# Mutating an antibody Fv against a clostridial immunity protein

How can an antibody cover exposed hydrophobic side chains while accommodating the charges around them? That is the problem posed by this Immunity protein 63 domain-containing protein from Clostridia, whose site mixes aromatic and aliphatic groups with acidic and basic ones. All structures here, and all changes in binding, come from computer prediction rather than experiment.

Target sequence: MISFKQNEYNKILNEINKKLSTCGYTIDDLFFHHLHFDIKFTDPFGVYIAIEKQSYIVYYLNIHGVENKETFSTREELIFQIIWDGVVNYTLQTYKNNYRKAALDLLRKIDINYYNRIVSRKSLSL

Starting Fv: VH: QVQLVQSGAEVAKPGTSVKLSCKASGYTFTDYFIQWVKQRPGQGLEWIGTILPQSFYRGYAQKFQGKATLTADKSSKTVYMHLSSLASEDSAVYYCARSDLLEDDSFDYWGQGTSVTVSS VL: DIVMTQSHLSMSTSLGDPVSITCKASQDISNELAWYQQKPGQSPRRLIYSASNRAIGVPDRFTGSGAGTDFTFTISSVQAEDLAVYYCQQYNDLPTTFGGGTKLEIK

Numbering is sequential along each chain, with no antibody scheme applied. Each variant is built on and compared with the template, the best design so far.

## Heavy L102A/D105S

In CDR-H3, heavy L102 rests against target W84, I118 and K122 and has a backbone hydrogen bond with target R100. Heavy D105 hydrogen-bonds to target Y99 and forms a salt bridge with R100. Shortening both gives a predicted loss, and the complex cannot be modelled reliably. Less hydrophobic surface or the missing charge could be responsible.

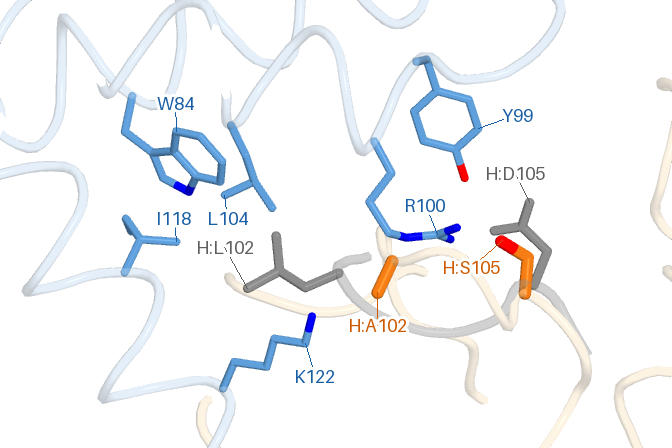
Heavy L102A/D105S overlaid on the template's pose near target W84, Y99, R100, I118 and K122, with old side chains gray, new ones orange and target residues blue. Each close-up shows one of several predicted models, with close polar atoms joined by dashes; the text counts only contacts that most of the models share.

## Heavy D31P

Heavy D31, in CDR-H1, forms a salt bridge with target R121. The proline variant outperforms the template in silico and replaces it. Proline makes no lasting contact, but heavy D100 takes over the salt bridge and heavy L102 also meets R121, while heavy Q54 loses its hydrogen bond to target D85. Proline may stiffen the loop, at little cost because another acid can serve the arginine.

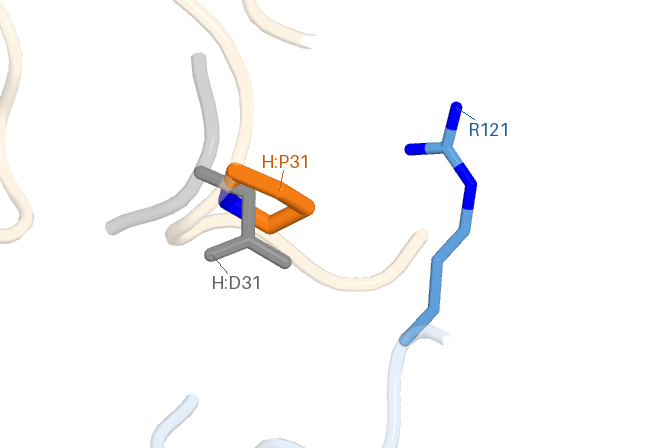
Heavy D31P with target R121.

## Heavy F29K

Heavy F29, also in CDR-H1, has no consistent contact with the target. Lysine brings a predicted loss and an uncertain binding mode. Contacts do not explain this, but phenylalanine here usually supports the loop from within, where a charge would fit poorly.

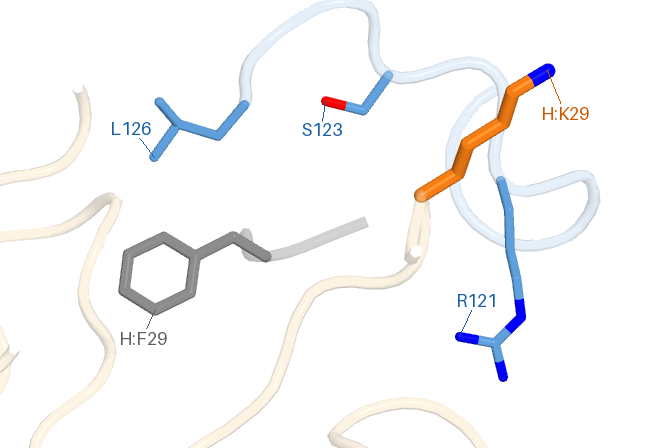
Heavy F29K overlaid on the template's pose, with target R121, S123 and L126.

## Heavy Q54K

In CDR-H2, heavy Q54 lies against target W84 and has a backbone hydrogen bond with target Q81. With lysine, the Fv underperforms in silico and cannot be placed with confidence. Although target D85 is nearby, a positive charge seems a poor substitute for the neutral amide.

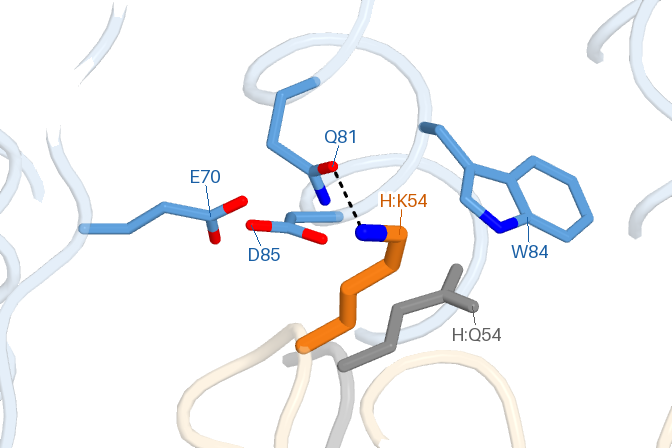
Heavy Q54K with target E70, Q81, W84 and D85.

## Heavy Q54A

Alanine trims the same glutamine, which meets target Q81 and W84, to a methyl group. The predicted loss is large, again without a dependable structure. Since lysine costs less, side-chain length probably helps cover the tryptophan, with glutamine the best fit of the three.

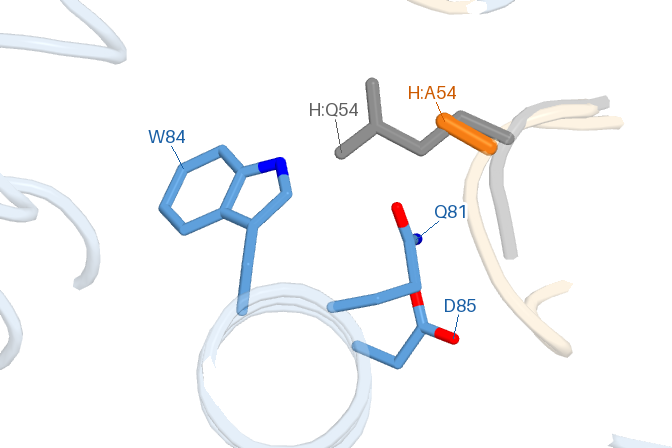
Heavy Q54A overlaid on the template's pose, with target Q81, W84 and D85.

## Heavy D105K

This mutation reverses the charge of heavy D105, which pairs with target R100 and both touches and hydrogen-bonds to target Y99. A large predicted loss follows, and the docking is uncertain. Lysine would trade attraction to the arginine for repulsion, a likely cause.

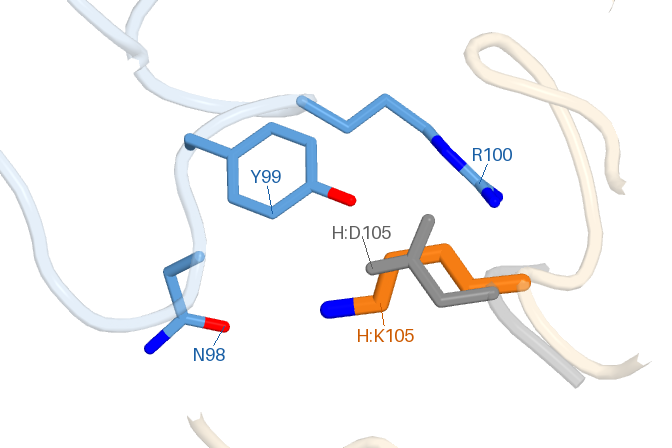
Heavy D105K with target N98, Y99 and R100.

## Light L94K

Light L94, in CDR-L3, makes no persistent contact with the target. Lysine delivers a large predicted gain and enters the template alongside heavy D31P.

Light K94 hydrogen-bonds to the backbones of target L92 and Y95, and its own backbone bonds to that of target K96. Light D93 gains a hydrogen bond to target N97 and heavy Y57 reaches target Q93, although heavy Q54 slips off target W84. Carbonyls at the end of a helix often lack partners, so a long donor like lysine plausibly suits this spot far better than leucine.

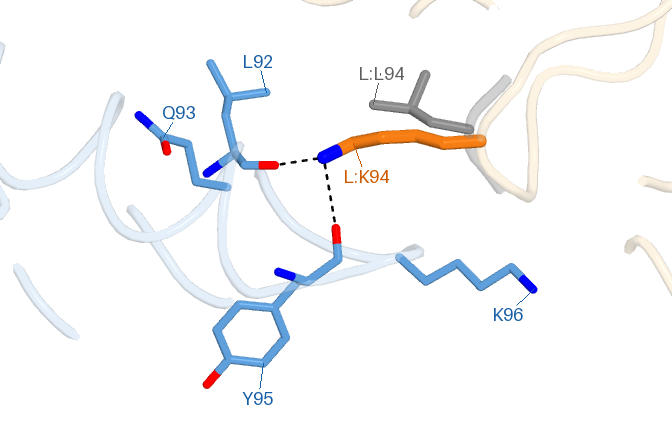
Light L94K with target L92, Q93, Y95 and K96.

## Heavy F56L/Y57D

In CDR-H2, heavy F56 contacts target F31, V47 and N89, while heavy Y57 covers target L92 and Q93. Replacing both rings makes the variant underperform badly in silico, with no trustworthy arrangement of the complex. Aspartate beside the target leucine looks unfavorable, but the two mutations cannot be judged separately.

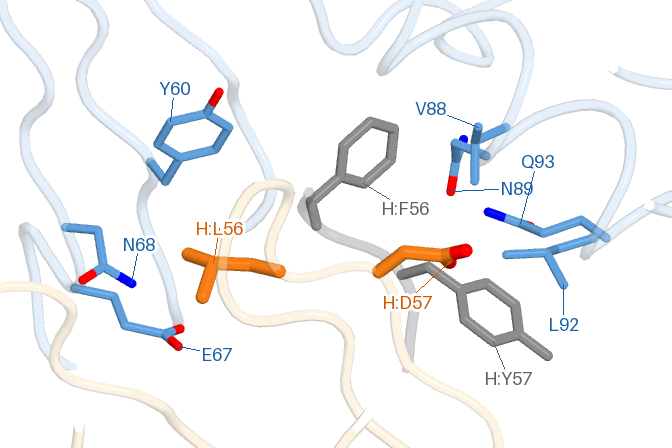
Heavy F56L/Y57D overlaid on the template's pose, with target Y60, E67, N89, L92 and Q93.

## Heavy F33L/D105R

Heavy F33, in CDR-H1, sits against target L92 and Y99, and heavy D105 engages Y99 and R100. The pair produces a large predicted loss. The Fv shifts, the leucine loses hold of the target, and the arginine merely leans on Y99. Heavy E103 now pairs with target R100, but heavy D100 and L101 lose their backbone bonds to it. Charge reversal may suffice to explain this, so the cost of removing the ring is unclear.

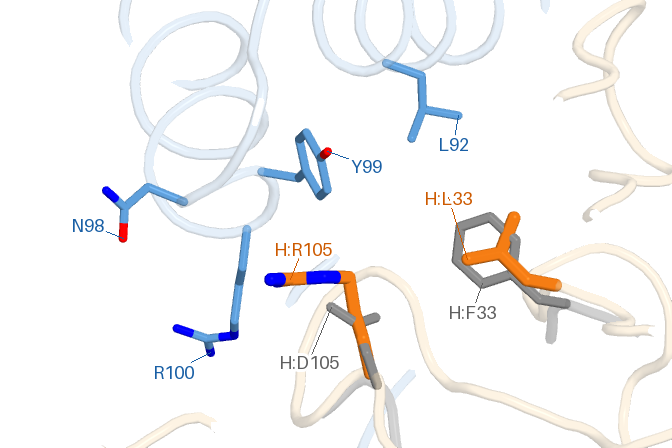
Heavy F33L/D105R with target L92, N98, Y99 and R100.

## Heavy Y57F

Phenylalanine removes only the hydroxyl from heavy Y57, which contacts target L92 and Q93. The result is a large predicted loss. The ring keeps L92 but not Q93, and hydrogen bonds vanish between heavy A72 and target N68, light D93 and target N97, and light K94 and target Y95. The hydroxyl may help position both chains, though it has no evident hydrogen bond to the target itself.

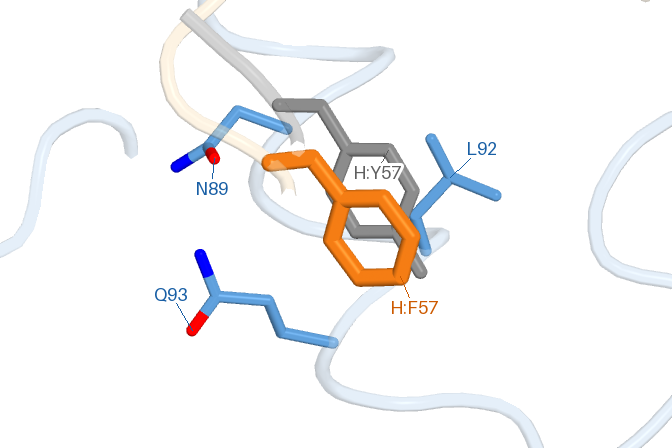
Heavy Y57F with target N89, L92 and Q93.

## Heavy Y57R

Arginine offers a long, charged alternative to the tyrosine lying over target L92 and Q93. It underperforms by a wide margin in silico, and its placement is unresolved. Together with the phenylalanine result, this suggests that the position needs both a ring and a neutral polar tip.

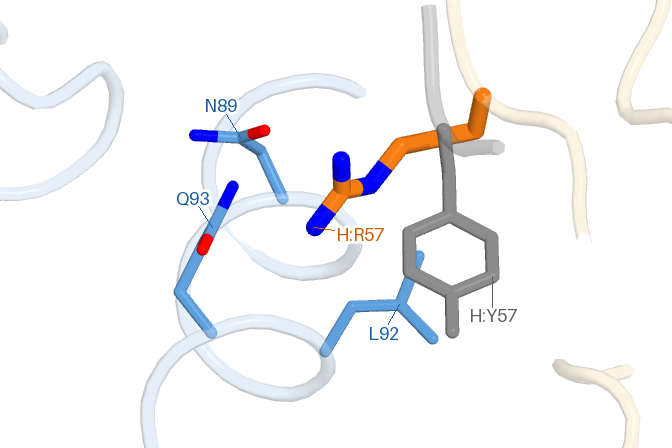
Heavy Y57R with target N89, L92 and Q93.

## Heavy D105M

Here an uncharged, flexible side chain replaces the aspartate that engages target Y99 and R100. The outcome is a predicted loss, milder than with lysine. Methionine finds no stable partner, and heavy F33 parts from Y99. New contacts, including heavy L101 against target R100, apparently do not compensate. The series fits an electrostatic reading: variants with a neutral residue here fall behind, and those with a positive one fall further.

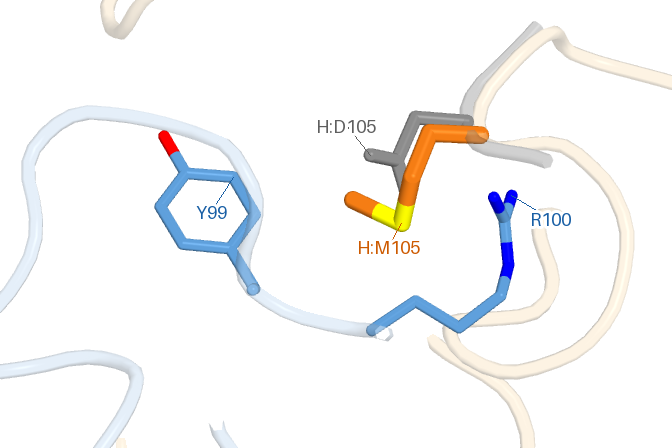
Heavy D105M with target Y99 and R100.

## Heavy L102Y

Heavy L102 now nestles against target I118 and K122, with a backbone hydrogen bond to the latter. Tyrosine causes a large predicted loss. It contacts and hydrogen-bonds to target R121 instead, leaving both former partners. The ring is probably too bulky for the leucine's niche, and the new bond seems a poor exchange.

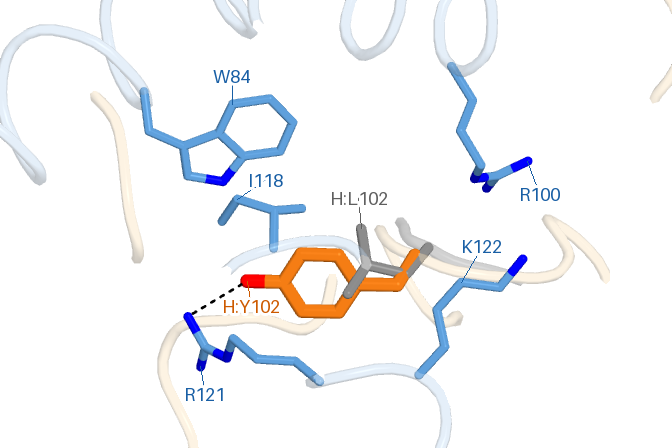
Heavy L102Y with target W84, R100, I118, R121 and K122.

## Light E32Y/N92H

Light E32, in CDR-L1, has no regular target partner, and light N92, in CDR-L3, only grazes target K96 and N97. This variant strongly underperforms in silico. The tyrosine just brushes target N98, and the histidine is as peripheral as the asparagine was. Some heavy-chain packing appears, but heavy F33 leaves target Y99, and backbone bonds from heavy K74 to target N68 and heavy D100 to target R100 disappear. Either ring might disturb the fit.

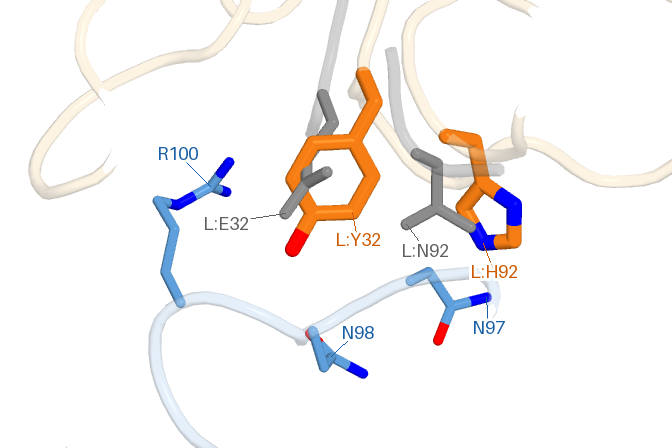
Light E32Y/N92H with target N97, N98 and R100.

## Heavy S55G

Heavy S55, in CDR-H2, makes only glancing contact with target D85. Glycine yields a predicted gain and is carried forward. It lightly touches target Y60 and D85, which hardly explains the improvement. Its backbone freedom may let the loop turn more comfortably.

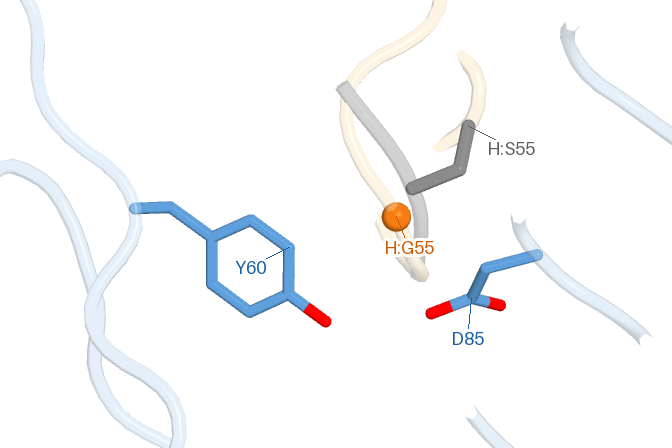
Heavy S55G with target Y60 and D85.

## Heavy F56M/R58K

Heavy F56 now contacts target F31, V47, Y60 and N89, and heavy R58 forms a salt bridge with target E67. Mutated together, they outperform the template in silico, and both changes are kept. Methionine settles against just Y60 and E67, lysine preserves the salt bridge, and light D93 gains one with target K96. A flexible hydrophobic chain may fit this edge well, but neither mutation can be credited alone.

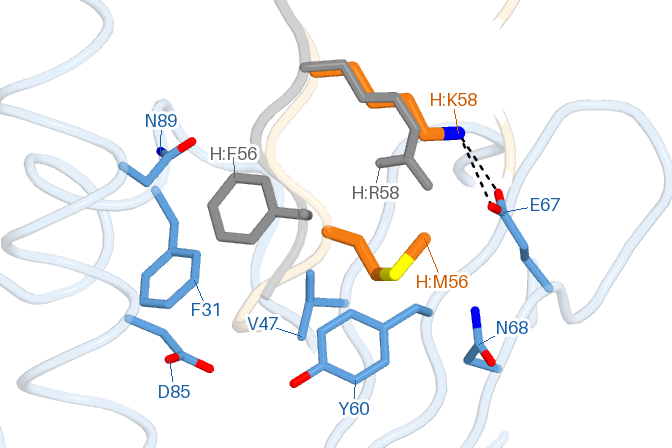
Heavy F56M/R58K with target F31, V47, Y60, E67 and N89.

## The resulting Fv

The best design combines heavy D31P/S55G/F56M/R58K with light L94K. It shows a large predicted gain over the start, and its interface is modelled with confidence.

Final Fv: VH: QVQLVQSGAEVAKPGTSVKLSCKASGYTFTPYFIQWVKQRPGQGLEWIGTILPQGMYKGYAQKFQGKATLTADKSSKTVYMHLSSLASEDSAVYYCARSDLLEDDSFDYWGQGTSVTVSS VL: DIVMTQSHLSMSTSLGDPVSITCKASQDISNELAWYQQKPGQSPRRLIYSASNRAIGVPDRFTGSGAGTDFTFTISSVQAEDLAVYYCQQYNDKPTTFGGGTKLEIK

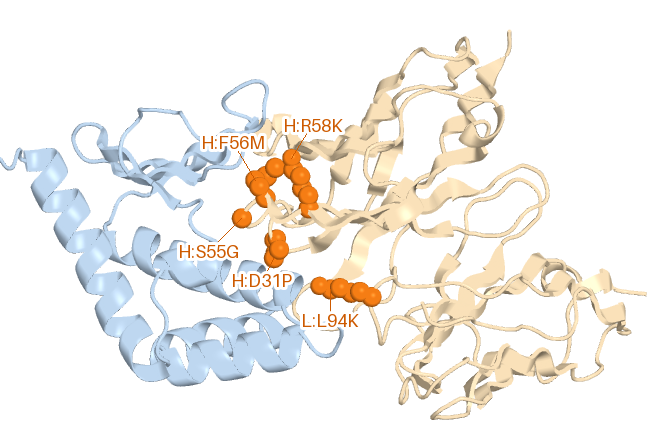
The whole final complex, with the target pale blue, the Fv pale orange and the mutated side chains as orange spheres.

## What this target wants

The predictions favor an acid at heavy 105 facing target Y99 and R100, leucine at heavy 102 against target I118 and K122, and glutamine at heavy 54 beside target W84. Around target L92, they favor tyrosine at heavy 57 and lysine at light 94 to reach the exposed backbone. Heavy F33 covers the same patch, though it is never mutated alone.

The modelled interface also keeps positive charges at heavy 58 and framework position heavy 74, opposite target E67 and E70, with methionine at heavy 56 on target Y60 and aspartate at light 93 beside target K96. Proline at heavy 31 and glycine at heavy 55 are favored, perhaps for loop shape.

The predictions argue against a positive or neutral residue at heavy 105, a bulky ring at heavy 102, alanine or lysine at heavy 54, and even the loss of the hydroxyl at heavy 57. They also discourage lysine at heavy 29 and paired rings at light 32 and 92, so a residue with little target contact is not necessarily free to change.